Reading a Toxin's Helical Face: Residue Choices in an Antibody Fv

How does an antibody hold a surface that is greasy in one place and charged in the next? The target here is a toxin, and the site lies mostly on its helices. L14, I15, L34 and I42 offer oily patches, Y18, Y20 and F24 add aromatic rings, K19 and K23 carry positive charge, and E38 carries negative charge. Polar residues such as Q11, Q27, T31 and Q35 fill in between. A binder has to bury the oily parts without leaving the charged ones badly matched.

The target sequence is: MANYNLSTKAQHDLIAIYKYGIKFFGQSPATSYLQELENFLIELSDRPTLAKDASTIANGLKFYNYKAHVIFYHFENGNEIYVLRVLGKRMNFIEHL

The binder is an antibody Fv with a heavy chain (HC) and a light chain (LC), and each chain is numbered sequentially from its first residue. The starting sequence is: VH: QVQLVESGPGLVQPSQSLSITCTVSGFSLTDSIIHWVRQSPGKGLEWLGVIIVSILKIYNAAFISRLSITKDNSKSQVFFKMNSLQPNDTAVYYCDRTNDETWGLEYWGQGTLVTVSA VL: DVLMTQSPLSLPVSLGDQASISCRSSQTLLDGNGDTYLEWYLQKPGQSPKLLIYKASNRLYGVPDRFSGSGSGTDFTLKISRVEAEDLGVYYCFQNLLLPFTFGGGTKLEIK

A model of the two together, with the target as the first chain:
């Protein structure tokens, strides 16, 4: 079954994204973005061909540009992805990975 | 009026599972953030986990292997399940609603005492 | 886990006194947007905890202005300018920036 797991840092990233969304856009847009992002993580686990290679950073590391963020993840057994980070597109990814 | 009411089993035997239902009223559960917290004499207040809106569930790592939080928006209920209880899990268990701006635990239920027999 | 250390453990006062309660976190509670995720709760005997202060210094609606929170980074203080009988109980600090969210051990405000 397609699924995702979140690192502790990725969990912080999602909470921070939600808090930011509430502060600057309000509850409804923030909730919608988080729900859409979670649904997309399941799609990423179902569709390996979407993954872009980030092996210059670490072996097996994948990424995908999703709206205002970049999802860093790798595949695990059983059609699962392990999400390492969800970072804003303007961040220095090397320093935050 | 915002209310949360925890309903639990009271007494649980060691190694059994705990199920608590938090029934809410006076607000829409669909768009709410619900935390679970317990309070025991030995460990004080412990944050156990949160369900944000409908999908995102985040658990305290100390409990992640045995804890599940789910909800049913149509019933206005949040469900707390914890497996493999031991006597040191004896505590008052609370469900808490958070205001999205403050992220504070603004509304608390009265709590339900769960005793795990020795 | 972020360790939240409160002092004193017990604070005996006379009614009308000023009271000051300290909370120290093992890591900064300031986020990247300038918000500090530190909260104060009062638990009276036989009751659930009640939120008093959020984001270090903001009083929740209905909380008397004799309560004030201050501090940033890792050092935080709750002050009560004139203690009333209804203020007696156990005060907890709480951080909700870093997972897992964690409470302090409590400070009991009690009559001398």
């Amino acid at each position: 079954m397609a699924n995702y797991n979140l690192s502790t840092k990725a969990q912080h990233d999602l909470i921070a994204i939600y808090k930011y969304g509430i502060k600057f856009f309000g509850q409804s847009p923030a909730t919608s973005y988080l729900q859409e992002l979670e649904n997309f993580l399941i799609e990423l686990s179902d569709r390996p061909t979407l993954a872009k290679d980030a092996s210059t950073i670490a072996n097996g590391l994948k990424f995908y540009n999703y709206k205002a963020h970049v999802i860093f993840y790798h595949f695990e057994n059983g059609n699962e992805i392990y999400v390492l980070r969800v970072l804003g597109k303007r961040m220095n990814f090397i320093e935050h990975l | 009026q915002v209310q949360l009411v925890e309903s639990g089993p009271g007494l649980v035997q060691p190694s059994q599972s705990l199920s608590i239902t938090c029934t809410v009223s006076g607000f829409s559960l669909t768009d709410s953030i619900i935390h679970w917290v317990r309070q025991s004499p030995g460990k004080g207040l412990e944050w156990l986990g949160v369900i944000i809106v409908s999908i995102l569930k985040i658990y305290n790592a100390a409990f992640i292997s045995r804890l599940s939080i789910t909800k049913d928006n149509s019933k206005s209920q949040v469900f707390f399940k914890m497996n493999s209880l031991q006597p040191n899990d004896t505590a008052v268990y609370y469900c808490d609603r958070t205001n999205d701006e403050t992220w504070g635990l603004e509304y608390w239920g009265q709590g339900t005492l769960v005793t795990v027999s020795a | 886990d972020v360790l939240m250390t409160q002092s004193p453990l017990s604070l005996p006062v006379s009614l009308g006194d000023q009271a000051s309660i300290s909370c120290r976190s093992s890591q900064t509670l300031l986020d990247g947007n300038g918000d500090t995720y530190l909260e104060w709760y009062l638990q009276k005997p036989g009751q659930s905890p009640k939120l008093l202060i959020y984001k270090a210094s903001n009083r929740l609606y209905g909380v008397p202005d004799r309560f004030s929170g201050s501090g940033s980074g890792t050092d935080f203080t709750l002050k009560i300018s004139r203690v009333e009988a209804e203020d007696l109980g156990v005060y907890y600090c709480f951080q909700n920036l870093l997972l897992p969210f964690t409470f302090g051990g409590g400070t009991k405000l009690e009559i001398k």

In the starting model, HC I58 lies against Q11 and I15, HC W103 covers I15, Y18 and K19, and HC L56 reaches L14, L34 and E38. On the other side, LC D35 forms a salt bridge with K23, and LC Y37 rests on K19. Structures and outcomes alike are computed, and no experiment has tested them. Each design below changes the parent sequence, meaning the best one so far.

Start in the second heavy-chain loop, CDR-H2, where HC V53 touches T31 and Q35 of the target. The substitution is HC V53L, which adds one carbon to an oily side chain. In terms of binding, is this variant an improvement or a regression over the parent sequence?
Result: An improvement, by prediction, and L53 is carried forward. The new leucine is modelled against T31 only, so the listed contacts don't explain the gain. The larger oily surface may contribute.

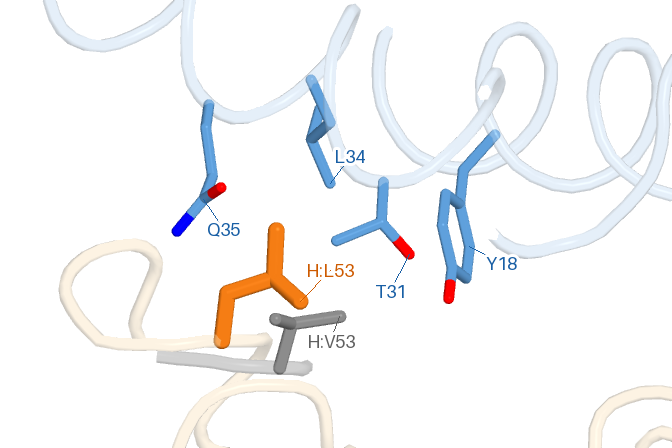
HC V53L, with the old side chain in gray, the new one in orange, and target residues Y18, T31, L34 and Q35 in blue. These views use one predicted model apiece and draw its polar contacts as dashes; the text counts only contacts that most of the models share.

Now the third light-chain loop, CDR-L3. LC L99 sits against Q11, H12 and I15, and its backbone hydrogen-bonds to H12. The substitution is LC L99I, which keeps the size and moves the branch. Would you expect it to help this binder engage the target?
Result: No, predicted engagement seems unaffected, so L99 stays. The isoleucine keeps the backbone bond to H12 and still touches H12 and I15, though not Q11. The likely reason is that the two side chains are equally oily and equal in size.

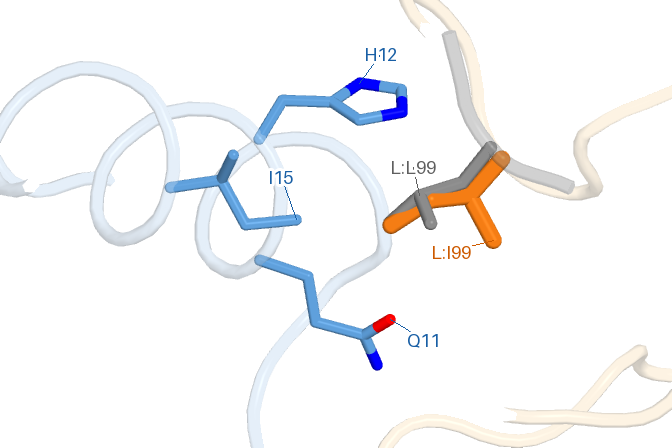
LC L99I beside target residues Q11, H12 and I15.

Back in CDR-H2, HC I52 lies at the margin of the contact, only just within reach of I15 and L34. The substitution is HC I52P. Would this variant outcompete the parent sequence for the target?
Result: No, plausibly it would lose, and by a wide margin. I52 is kept. The model no longer settles on a definite placement for the binder, so there are no new contacts to read. Proline restricts the backbone, and that may disturb the loop.

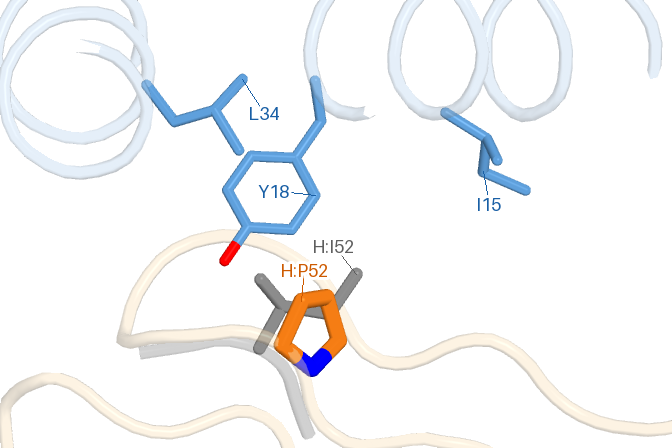
HC I52P, with target residues I15, Y18 and L34.

In the third heavy-chain loop, CDR-H3, HC D100 touches I22 and Q27. Suppose someone swapped in HC D100Q, trading a negative charge for a longer, neutral, polar side chain. Would that be an upgrade for binding?
Result: Yes, a predicted upgrade, and Q100 joins L53 in the parent sequence. The glutamine keeps I22 and Q27 and adds Y18. A probable reason is that a neutral side chain suits these uncharged neighbors better than an acid does.

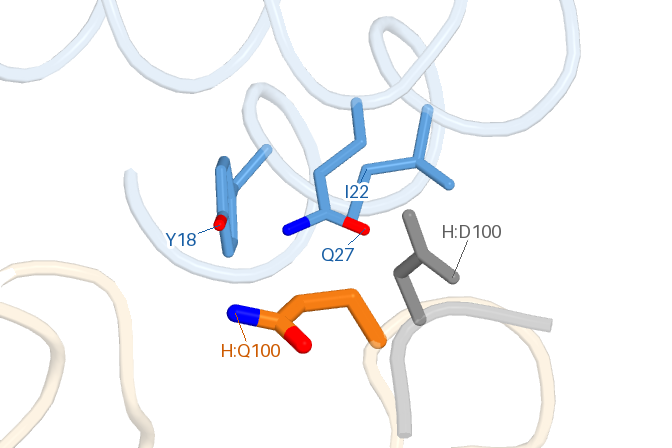
HC D100Q near target residues Y18, I22 and Q27.

Next come two substitutions together, HC L56V and LC N33T. L56, in CDR-H2, rests on L14. N33, in the first light-chain loop, CDR-L1, touches F24 and gives a backbone hydrogen bond to K23. Is the double variant an improvement or a regression over the parent sequence?
Result: A regression, by prediction, and neither change is kept. V56 now meets L34 instead of L14. T33 keeps the backbone bond, adds a hydrogen bond to K23, and also touches Y20, K23 and F24. Elsewhere, HC L53 loses Y18. Because the two changes came together, the loss can't be assigned to either, and T33's extra contacts evidently didn't rescue the pair.

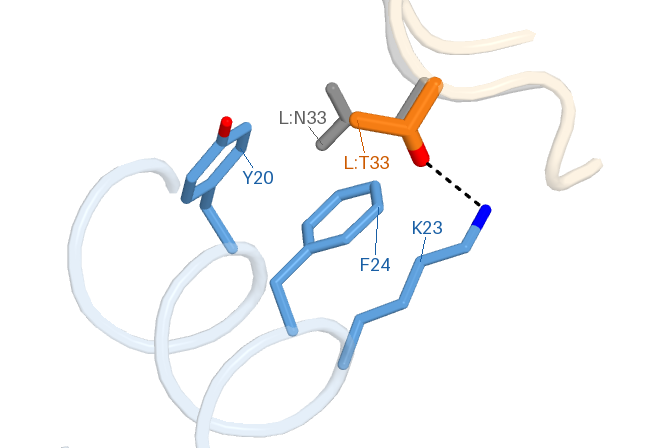
LC N33T, one of the two substitutions, with target residues Y20, K23 and F24.

LC L99I returns, this time in a parent sequence that carries Q100. Here L99 touches H12 and I15 and keeps its backbone bond to H12. Would you expect the substitution to help in the new setting?
Result: No, engagement again seems unaffected in the prediction, and L99 stays. The isoleucine holds the same bond and touches Q11 as well as H12 and I15. One extra contact brings no visible benefit, in keeping with how alike the two side chains are.

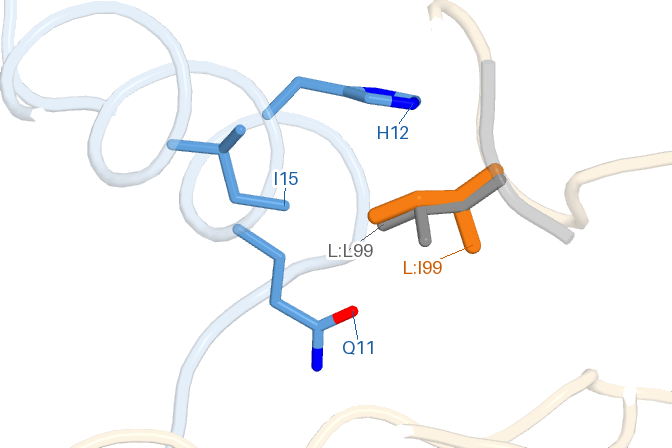
LC L99I in the Q100 background, with target residues Q11, H12 and I15.

HC I52 now rests on Y18. The substitution is HC I52V, which removes a single carbon and keeps the oily character. Would this variant outcompete the parent sequence?
Result: No, plausibly it would lose, so I52 is kept. The valine still touches Y18, and the contact list shows no difference. The smaller side chain probably buries less oily surface.

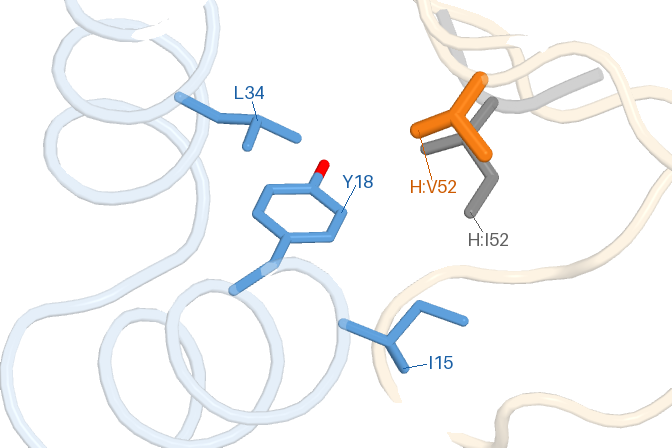
HC I52V, with target residues I15, Y18 and L34.

In the first heavy-chain loop, CDR-H1, HC D31 comes only loosely near Q27. Suppose someone swapped in HC D31L, an oily residue for a charged one. Would that be an upgrade for binding?
Result: No, more of a wash by prediction, and D31 stays. The leucine comes loosely near T31 instead. With so little contact before or after, there was probably little to win or lose.

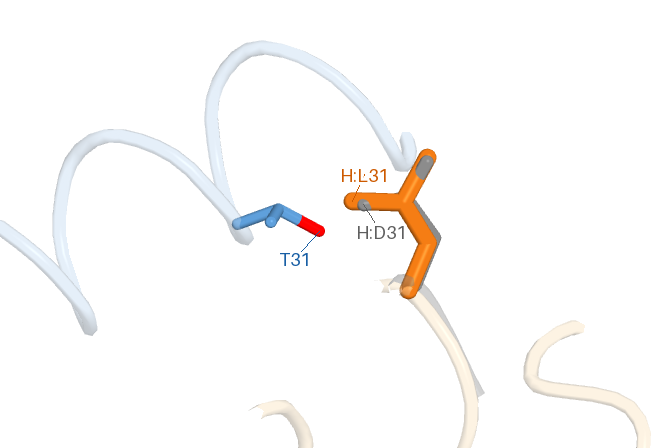
HC D31L, with target residue T31.

In CDR-L1, LC Y37 lies against K19. The substitution is LC Y37F, which removes the hydroxyl and keeps the ring. Is it an improvement or a regression?
Result: Neither; it is predicted to perform on par, and Y37 stays. The phenylalanine lies on K19 just as the tyrosine did. The ring seems to matter here more than the hydroxyl.

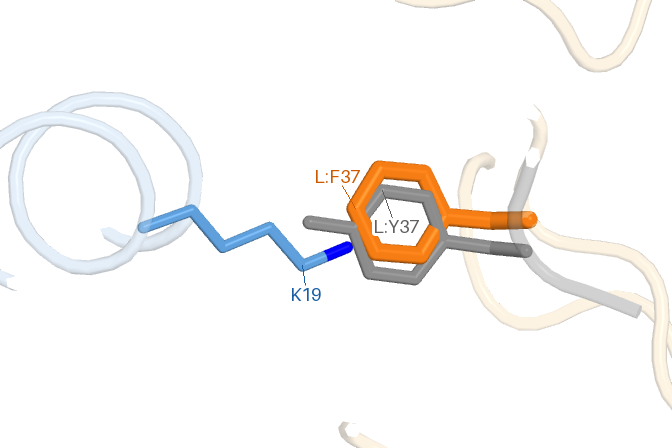
LC Y37F against target residue K19.

HC I58, in CDR-H2, sits against Q11 and I15. The substitution is HC I58Q, which could offer Q11 a polar partner. Would you expect it to help the binder engage the target?
Result: No, it should hinder engagement, and severely. I58 is kept. Q58 does gain a hydrogen bond to Q11 and still touches it, but it loses I15. Nearby, HC I52 picks up I15 and LC N33 picks up Y20, without making up the difference. A polar side chain is likely a poor replacement for an oily one beside I15.

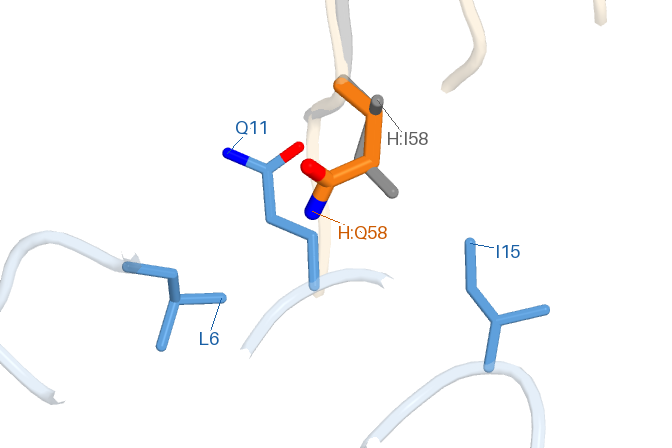
HC I58Q, with target residues L6, Q11 and I15.

Another pair follows: HC G104A in CDR-H3 and LC N96D in CDR-L3. G104 has no steady contact with the target, while N96 gives a backbone hydrogen bond to K19. Would the double variant outcompete the parent sequence?
Result: Yes, plausibly it would, and both A104 and D96 are carried forward. A104 still makes no steady contact, and D96 keeps the same backbone bond. Elsewhere, HC L56 gains E38 and HC Q100 gains a hydrogen bond to Y18, while L53 loses Y18 and Q100 loses I22. A negative charge near K19 could help, but no salt bridge appears, and the two changes were never separated.

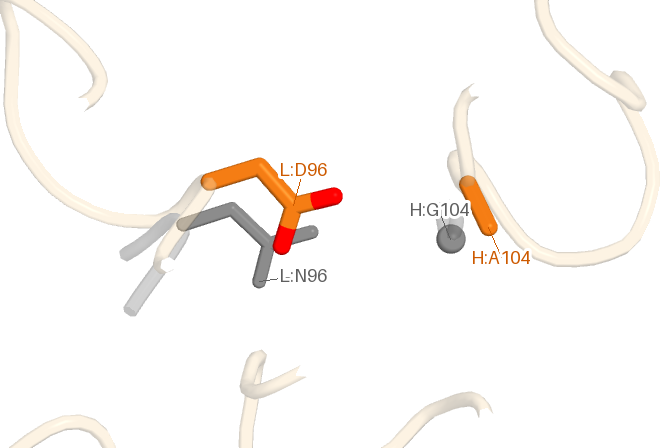
LC N96D and HC G104A, with no target residue close enough to be drawn.

LC L99I is now placed in this newer parent sequence, where L99 touches Q11, H12 and I15 and bonds to H12 through its backbone. Would the swap be an upgrade here?
Result: No, once more a wash by prediction, and L99 stays. Every listed contact is the same with isoleucine, which fits two oily side chains of equal size.

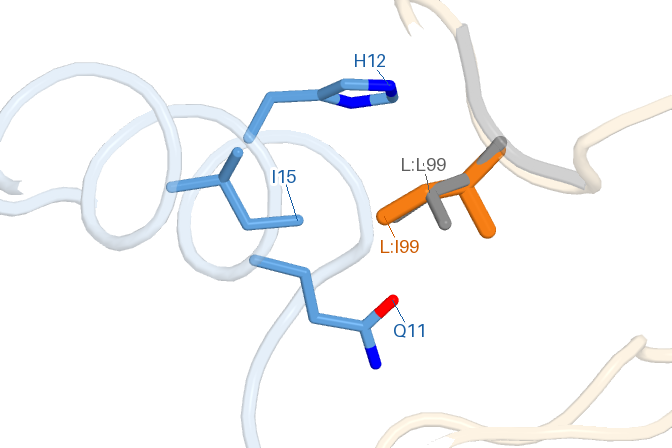
LC L99I in the background with A104 and D96, with target residues Q11, H12 and I15.

HC I58 still covers Q11 and I15. The substitution is HC I58V, oily but one carbon shorter. Is it an improvement or a regression?
Result: A regression, by prediction, and I58 is kept. V58 touches Q11 but no longer I15, and LC D35 loses its packing against K23. The shorter side chain probably can't fill the space beside I15.

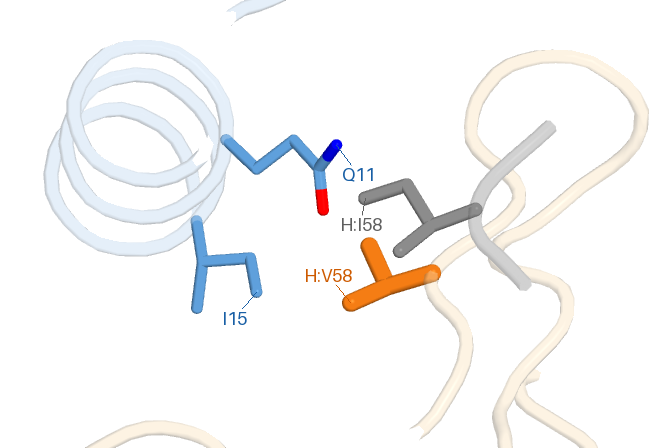
HC I58V, with target residues Q11 and I15.

HC L56 rests on L14 and E38. The substitution is HC L56W, a far larger aromatic side chain. Would you expect it to help?
Result: No, it should hinder engagement, so L56 stays. This happens even though W56 touches L6, Q11, L14, I15, L34 and E38. Meanwhile HC I55 loses its backbone hydrogen bond to E38. The bulk of tryptophan may push its neighbors out of place, and a longer contact list is no guarantee of tighter predicted binding.

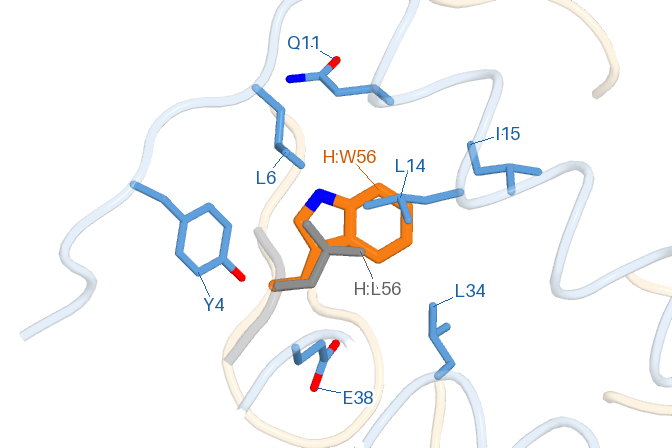
HC L56W among target residues Y4, L6, Q11, L14, I15, L34 and E38.

HC L105, in CDR-H3, makes no steady contact with the target. The substitution is HC L105I. Would this variant outcompete the parent sequence?
Result: Plausibly not; they look evenly matched, and L105 stays. I105 makes no steady contact either. A like-for-like oily swap away from the target would be expected to change little.

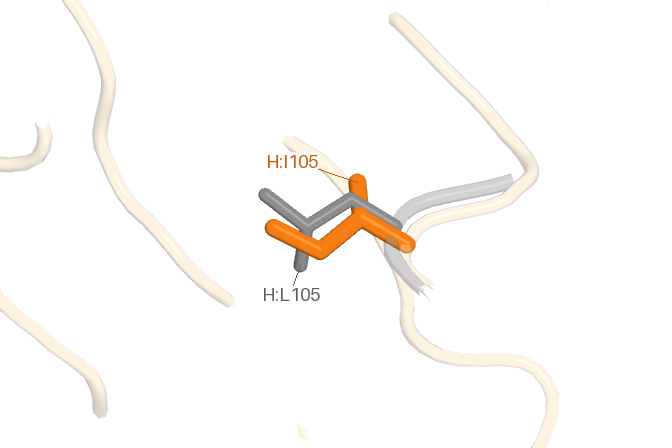
HC L105I, with no target residue close enough to be drawn.

LC Y37 lies on K19, as before. Suppose someone swapped in LC Y37R, replacing the ring with a long, positively charged side chain. Would that be an upgrade for binding?
Result: No, a downgrade, and a large one by prediction. Y37 is kept. R37 still touches K19, but now sets one positive charge close to another. HC Q100 gains a hydrogen bond to Q27, while HC S54 loses its backbone bond to E38 and LC D35 loses its packing against K23. Repulsion between like charges is the likely reason.

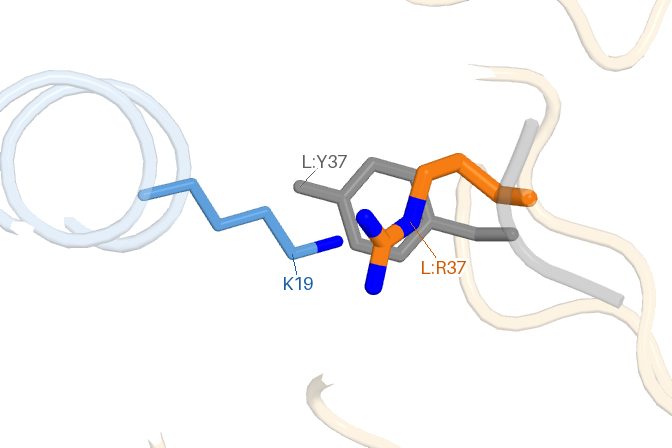
LC Y37R beside target residue K19.

The overall best design therefore carries HC V53L, HC D100Q, HC G104A and LC N96D, and it is predicted to bind far better than the starting sequence. Its sequence is: VH: QVQLVESGPGLVQPSQSLSITCTVSGFSLTDSIIHWVRQSPGKGLEWLGVIILSILKIYNAAFISRLSITKDNSKSQVFFKMNSLQPNDTAVYYCDRTNQETWALEYWGQGTLVTVSA VL: DVLMTQSPLSLPVSLGDQASISCRSSQTLLDGNGDTYLEWYLQKPGQSPKLLIYKASNRLYGVPDRFSGSGSGTDFTLKISRVEAEDLGVYYCFQDLLLPFTFGGGTKLEIK

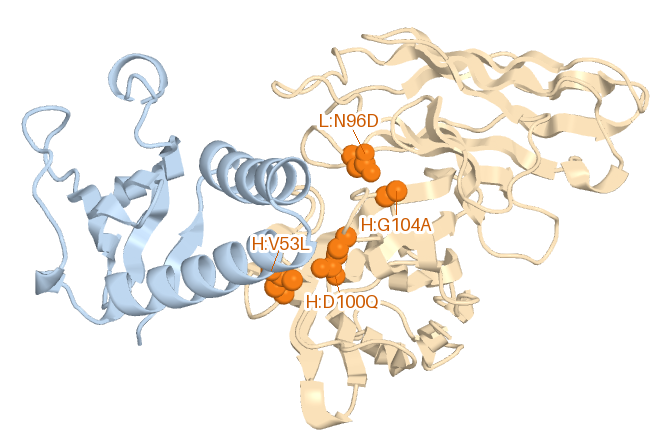
The whole final complex, with the target in pale blue, the binder in pale orange, and the side chains that differ from the start as orange spheres.

So what does this target want from a binder? The predictions favor a firmly oily CDR-H2. Position 58 wants isoleucine against Q11 and I15, since both valine and glutamine lose I15 and fall behind. Position 52 also favors isoleucine over valine, and proline fares very badly there. Position 53 prefers leucine to valine. At position 56, leucine beats tryptophan, while valine failed only alongside another change, so its own effect is unknown.

In CDR-H3, position 100 favors neutral glutamine over aspartate near Y18 and Q27. W103 spans I15, Y18 and K19 in the final model, but it was never varied.

On the light chain, position 37 wants an aromatic ring on K19, and tyrosine and phenylalanine serve equally well. Position 99 accepts leucine or isoleucine. D35 keeps a salt bridge with K23, again untested by substitution. Aspartate at position 96 may suit nearby K19, but it arrived together with HC G104A, so its share of the gain stays open.

What should be avoided? The predictions warn against positive charge beside K19, polar or shortened side chains facing I15 from position 58, and excess bulk at position 56. The swaps tried at HC D31 and HC L105 made little difference, so the contacts above look like the better places to spend effort.